The target is an orphan protein, or possibly one domain of it: MNIQKALAQFITFGSEKDEAIAVIVSAAAAKQPLFTLSTSIMLNVFERCLHNEIALDDLELWANVIEARDDIDCAECEGVIYALSNSEQMGELNHEKLAKLATLLQE

The starting binder is a nanobody, numbered sequentially rather than by an antibody scheme: QVQLQESGGGLVQPGGSLRLSCAASGSLSGFHLVGWYRQDPGKGRELVALINSSGRTLYAGSVKGRFTISRDNAKNTVYLEMSSLKPEDTAVYYCNARAFDGSGRRLKFWGQGTQVTVSS

Here is the predicted structure of the unmutated complex.
């Protein structure tokens, strides 16, 4: 699995996300972003969480990994990534908070 | 200001077990993400395991089912329990801790590493 497919699999909660982690962290950091976490991708992930297709409890760790990777461009979602990454400062995530974050992304 | 010190590495036969420890000089409870990485000479550091402040974990596929990460915030220590070790697990293992400062900027701390060698 190449690094671009690995990033896509992990960020979109693809079926090969566990295999993708080993590829992502073994690769040398690129000089520029290899993947953009867009608002549309983030909203799709939230929709799948709200329909219980993605476990809500997985979002914090997912955001932690994204935040730790320098070649993922998350500028469109930076405030949401901070909020998801930092449960001690922001409180535990629930469906109500997720819906509020989705609304902020659309503003 | 925070220092991380790994210990517990060494030489072990295939199929063996080791427990790595990472002692933090400051409070570990302030770190939203702590983990173990490993590195072969001439390559980048690869993720082995992560544990967040809520206790949720993530493992590289190559170690899942064989390695267990845990954190003890009272002792300011992170552990990596390794079992069913393979020659492919030979590497320098590094502890990593991440936090946000008061302005939301990302902070990252690395230990100096501990060698794990799996050889007959």

The site is mostly helical and rich in acids, including target Asp57, Asp58, Glu60, Glu67, Asp70, Glu88 and Glu92. Target Ile21, Val25, Leu61 and Val65 provide a hydrophobic patch. All structures and binding outcomes here are predictions, with no measured affinities behind them. Each design makes replacements in the best binder so far, called the template.

## Design 1: Arg98Tyr

Arg98Tyr, in CDR3, is predicted to diminish binding. Arg98 rests against target Ala68, whereas the tyrosine cannot be placed reliably. Losing a positive charge near an acidic surface may be the cost.

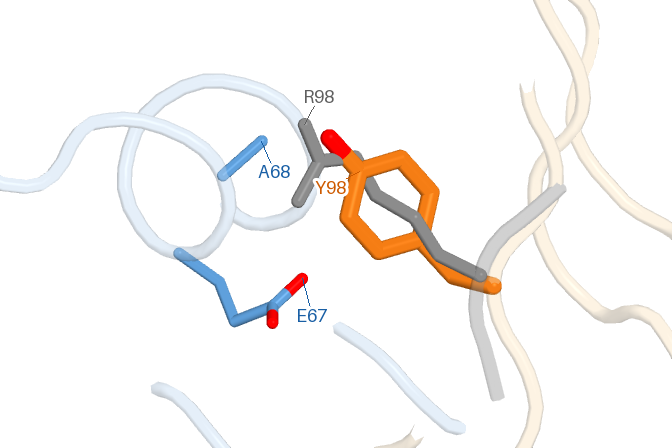
Arg98Tyr overlaid on the template's pose near target Glu67 and Ala68, with the old side chain gray, the new orange and target residues blue. Dashes in these pictures mark polar contacts in a single prediction; the text follows the consensus of the predictions, so the two can differ.

## Design 2: Ser53Tyr, Ser54Arg

With Ser53Tyr and Ser54Arg in CDR2, the modelled interaction gets much stronger. Tyr53 keeps the serine's contact with target Glu88. Ser54 hydrogen-bonds to target Glu60 and Ser87; Arg54 lies against both, reaches Glu92 and forms salt bridges with the two glutamates. Binder Arg106 also gains a bridge to target Asp70. Charge pairing probably helps, though neither replacement is tested alone. This becomes the template.

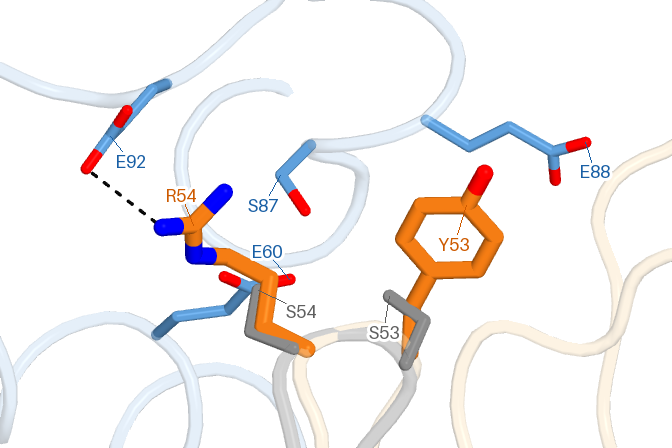
Ser53Tyr and Ser54Arg with target Glu60, Ser87, Glu88 and Glu92.

## Design 3: Tyr53Phe, Arg56Thr

Tyr53Phe with Arg56Thr is computed to be highly unfavorable. Phe53 still meets target Glu88 and adds Ser87. In the same loop, Arg56 hydrogen-bonds to the backbone of target Asp57 and pairs with Asp58, while the short, neutral threonine retains only a contact with Leu61. Those lost polar links are the likelier cause.

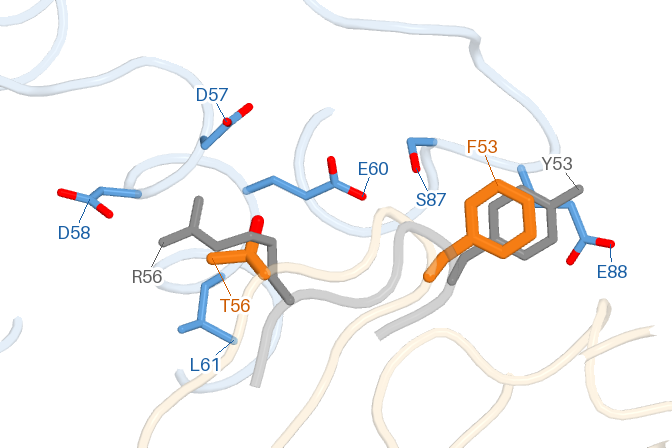
Tyr53Phe and Arg56Thr with target Asp57, Asp58, Leu61 and Glu88.

## Design 4: Leu58Val, Gly104Tyr

Leu58Val in CDR2 and Gly104Tyr in CDR3 weaken the modelled interaction. Leu58 touches target Ile21, valine meets the whole hydrophobic patch, and Tyr104 leans on target Tyr82, which glycine only grazes. However, binder Arg106 loses its hydrogen bond and salt bridge to target Glu67, which may outweigh the added packing.

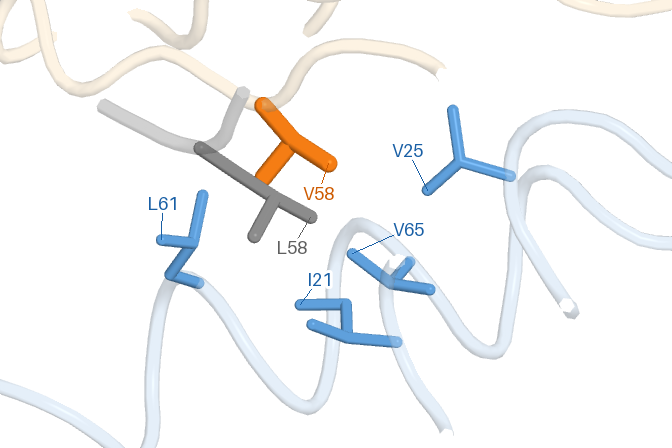
Leu58Val with target Ile21, Val25, Leu61 and Val65.

## Design 5: Tyr53Phe, Arg56Met

Pairing Tyr53Phe with Arg56Met is predicted to diminish binding. Phe53 stays against target Glu88, and Met56 touches target Asp57 without arginine's hydrogen bond or salt bridge. The penalty is smaller than in design 3, suggesting that a long side chain recovers part of arginine's contribution.

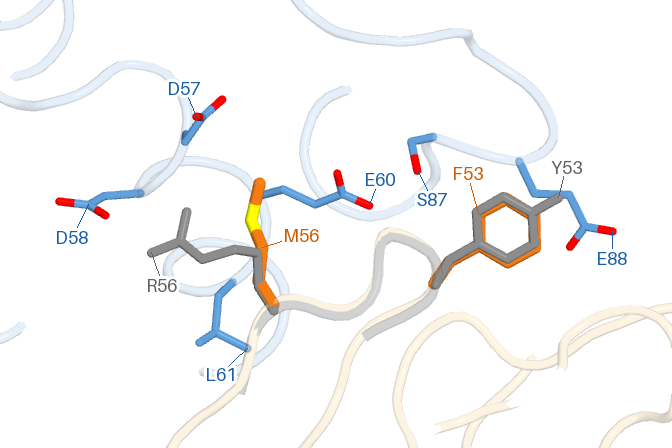
Tyr53Phe and Arg56Met with target Asp57, Asp58 and Glu88.

## Design 6: Leu58Phe

Leu58Phe makes the modelled interaction much weaker. The ring extends leucine's contact with target Ile21 to Val25, Leu61 and Val65, so the contacts do not explain the loss. A rigid aromatic group may simply fit this patch poorly.

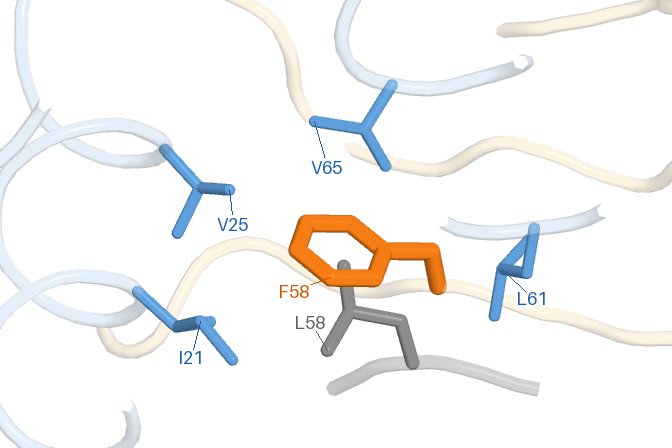
Leu58Phe with target Ile21, Val25, Leu61 and Val65.

## Design 7: Arg54Lys

Arg54Lys is computed to be strongly unfavorable. Lysine keeps the salt bridge to target Glu92 but loses Glu60 and Ser87, and binder Arg106 loses its bridge to target Asp70. Charge alone seems insufficient: arginine's broad guanidinium group can engage several partners more readily than lysine's amine.

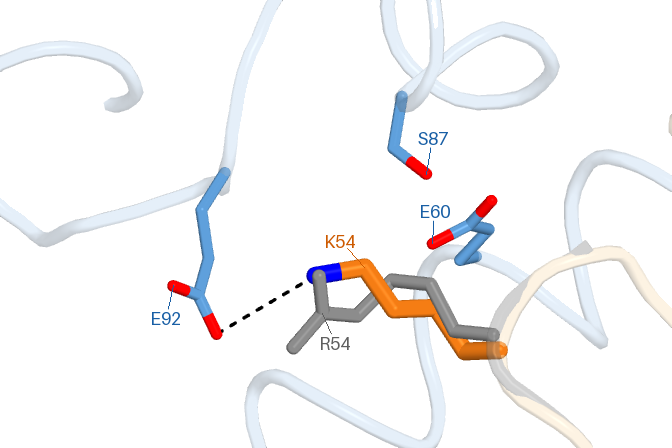
Arg54Lys with target Glu60, Ser87 and Glu92.

## Design 8: His32Arg

His32Arg, in CDR1, is predicted to diminish binding sharply. A hydrogen bond to target Glu67 becomes a salt bridge, and arginine also reaches target Ser85. Meanwhile binder Arg54, Phe100 and Arg106 lose contacts with target Ser87, Glu67 and Asp70, respectively. The longer side chain may unsettle the surrounding interface.

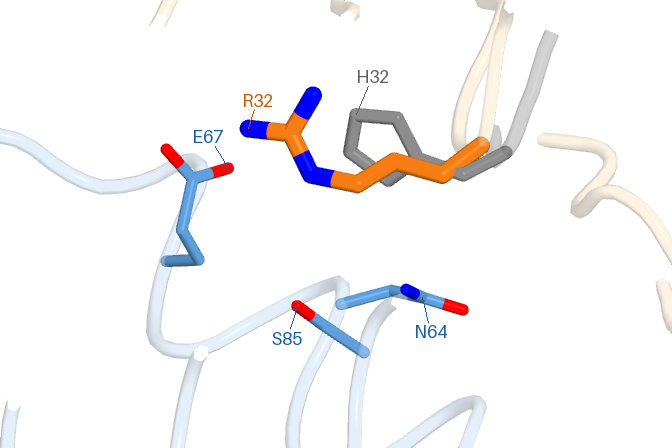
His32Arg with target Asn64, Glu67 and Ser85.

## Design 9: Arg106Leu

With Arg106Leu in CDR3, the modelled interaction gets far weaker. Arg106 bridges target Glu67 and Asp70 and hydrogen-bonds to the Glu67 backbone. Leucine, whose placement is uncertain, has no side-chain group for either job, which probably explains the loss.

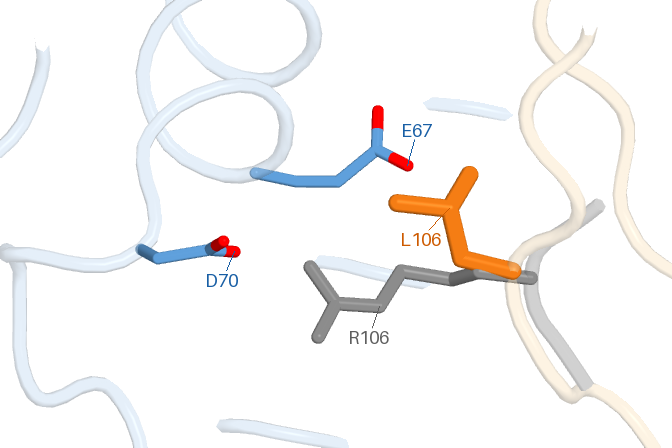
Arg106Leu with target Glu67 and Asp70.

## Design 10: Phe100Tyr, Gly104Ser

The CDR3 replacements Phe100Tyr and Gly104Ser are computed to be unfavorable. Tyr100 retains target Tyr82 and Asn86 and gains a hydrogen bond to Ser85, but leaves Glu67. Ser104 settles against target Tyr82. Binder Arg106 again loses its bridge to target Asp70, a possible cost that cannot be assigned to either replacement.

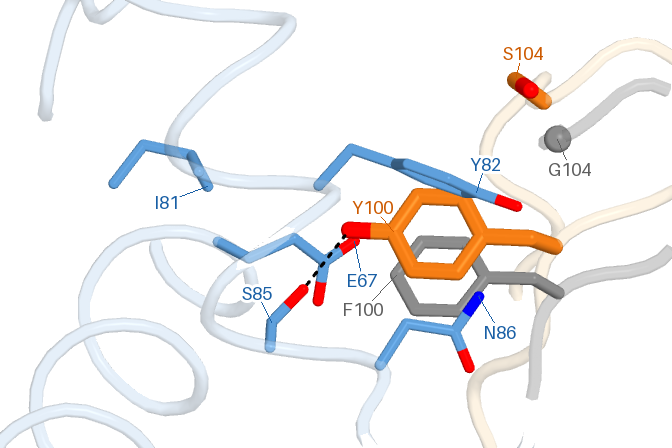
Phe100Tyr and Gly104Ser with target Glu67, Tyr82, Ser85 and Asn86.

## Design 11: His32Asn, Arg106His

Together, His32Asn and Arg106His greatly weaken the modelled interaction. Both original residues bond to target Glu67, and neither newcomer has a well-defined position. Histidine is short and mostly neutral, so removing Arg106 could account for much of this, as design 9 suggests.

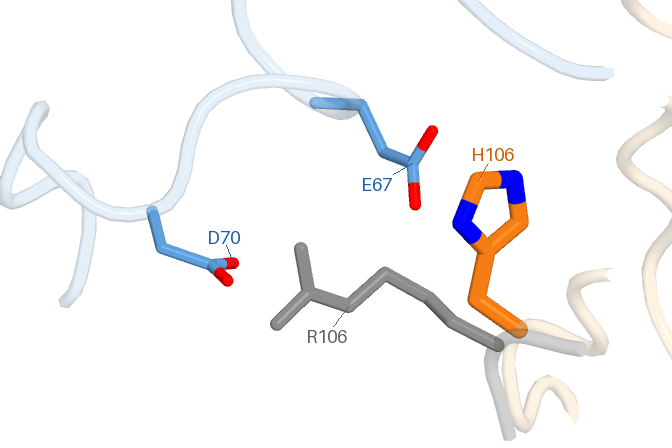
Arg106His overlaid on the template's pose near target Glu67 and Asp70.

## Design 12: Asn52Thr

Asn52Thr, in CDR2, is predicted to boost binding. Asparagine hydrogen-bonds to target Asn64; threonine bonds to Glu60 instead, while touching Leu61 and Asn64. The backbones of binder Tyr53 and Arg54 now also bond to target Glu60, and binder His32 switches from target Glu67 to Asn64. The compact, branched side chain seems to let the loop close around Glu60. This becomes the template, carrying Tyr53 and Arg54 forward.

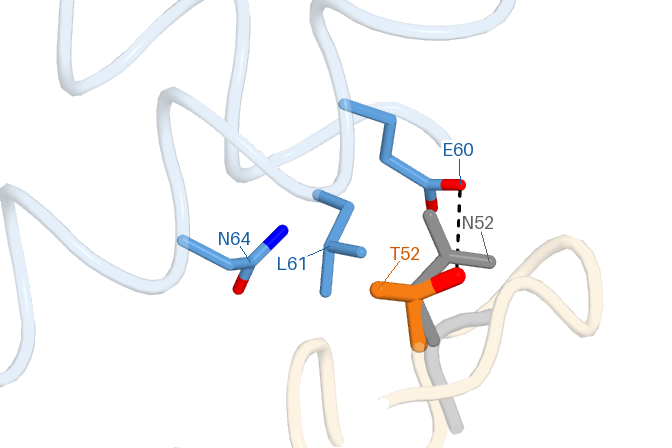
Asn52Thr with target Glu60, Leu61 and Asn64.

## Design 13: His32Arg

On the Thr52 template, His32Arg is computed to be unfavorable. Arginine preserves the hydrogen bond to target Asn64 and adds a salt bridge to Glu67, but binder Phe100 loses contact with that glutamate. With binder Arg98 and Arg106 already paired to it, a third arginine may crowd the site.

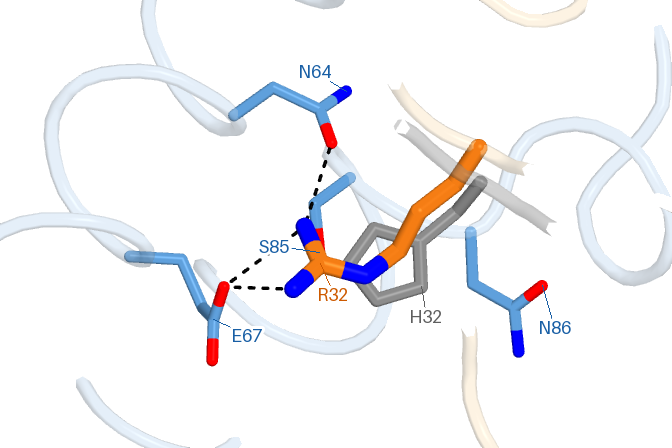
His32Arg with target Asn64, Glu67, Ser85 and Asn86.

## Design 14: His32Arg, Arg98Phe

Combining His32Arg with Arg98Phe makes the modelled interaction much weaker. Arg32 leaves target Asn64 for Ser85 and Asn86, and Phe98 touches target Glu67 without arginine's salt bridge. The CDR2 backbone bonds to target Glu60 also disappear. Packing appears to be a poor substitute for these polar links.

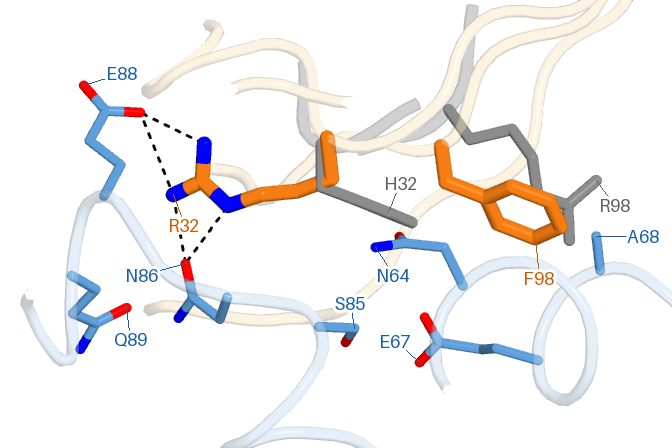
His32Arg and Arg98Phe with target Asn64, Glu67, Ala68, Ser85 and Asn86.

## Design 15: His32Arg, Leu58Phe

His32Arg plus Leu58Phe is predicted to diminish binding. Arg32 gains a salt bridge to target Glu67 as binder Arg98 loses its own. Phe58 keeps target Ile21 but trades Val25 and Leu61 for Ala22. Both replacements are unfavorable singly in earlier predictions, so either could contribute.

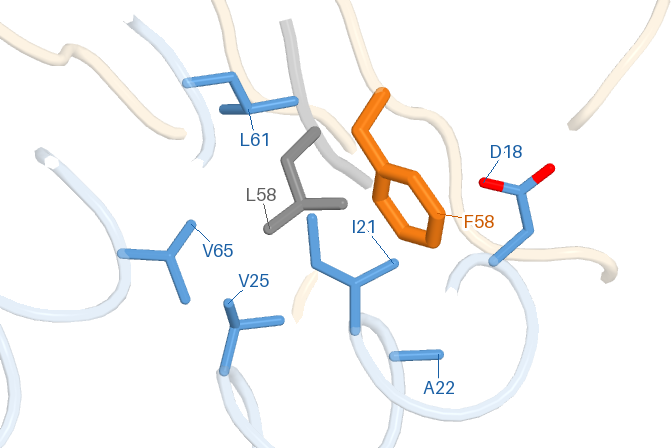
Leu58Phe with target Ile21, Ala22, Val25 and Leu61.

## Design 16: His32Arg, Tyr53Arg

His32Arg with Tyr53Arg is computed to be very unfavorable. Arg53 forms a salt bridge with target Glu88 but lacks tyrosine's backbone bond to Glu60, and Arg32 again takes over from binder Arg98 at target Glu67. The drop exceeds that in design 13, suggesting that the loop's fit matters more than extra charge.

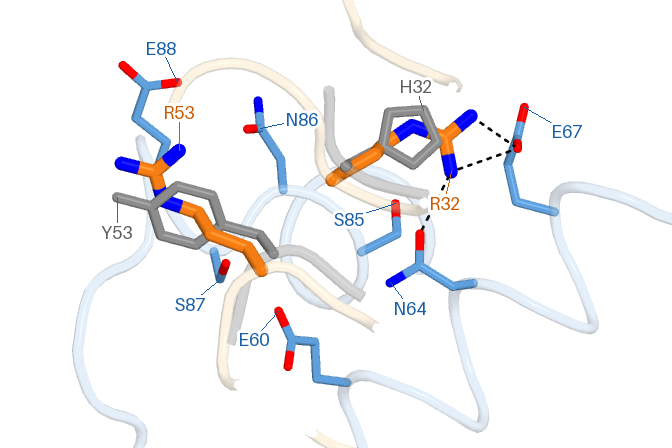
His32Arg and Tyr53Arg with target Glu60, Asn64, Glu67 and Glu88.

## Design 17: Arg56Thr, Arg98Phe

With Arg56Thr and Arg98Phe, the modelled interaction gets far weaker. Thr56 only brushes target Asp57 and Glu60, and Phe98 retains just target Ala68. The arginines' salt bridges to target Asp58 and Glu67 are both gone, which is the probable cause.

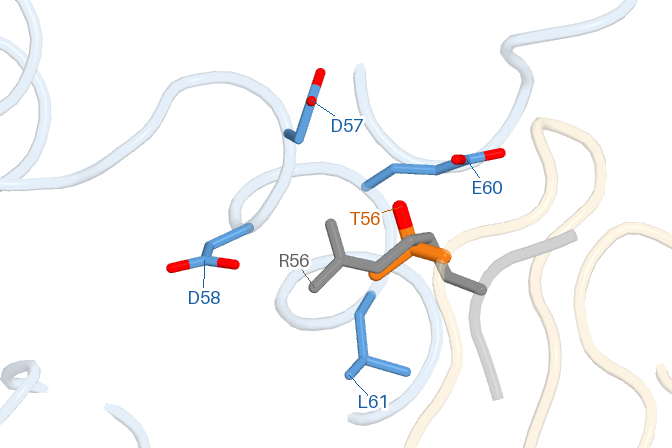
Arg56Thr with target Asp57, Asp58, Glu60 and Leu61.

## What the predictions favor

The best binder is design 12, which carries Asn52Thr, Ser53Tyr and Ser54Arg: QVQLQESGGGLVQPGGSLRLSCAASGSLSGFHLVGWYRQDPGKGRELVALITYRGRTLYAGSVKGRFTISRDNAKNTVYLEMSSLKPEDTAVYYCNARAFDGSGRRLKFWGQGTQVTVSS

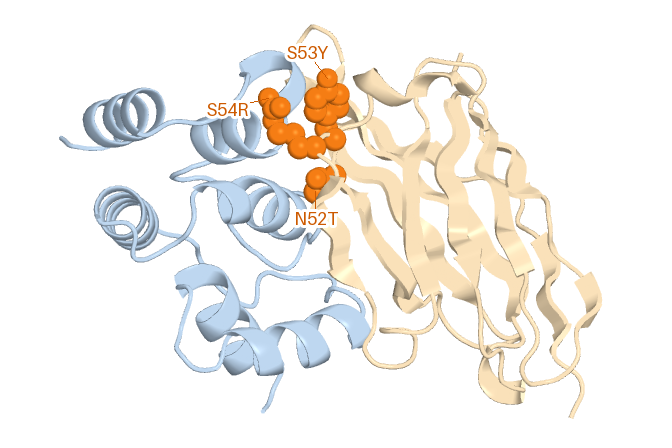
The final complex, with the target pale blue, the binder pale orange and side chains that differ from the start as orange spheres.

This binder is predicted to bind much more strongly than the starting nanobody, and its interface is modelled with confidence. The predictions favor arginines at specific binder positions: 54 beside target Glu60 and Glu92, 56 at Asp57 and Asp58, 98 at Glu67, and 106 across Glu67 and Asp70. They also favor threonine at binder position 52, which joins the backbones of Tyr53 and Arg54 in hydrogen bonding to target Glu60.

Around these anchors, the preferred binder keeps His32 near target Asn64, the aliphatic Leu58 on the hydrophobic patch, and the aromatic Phe100 against target Tyr82 and Asn86, although position 100 is never varied alone.

The predictions argue against neutral replacements for the anchoring arginines, lysine at binder position 54, phenylalanine at 58, and extra arginine at 32 or, probably, 53. Even on this acidic target, a new salt bridge or added packing should be weighed against the contacts it displaces.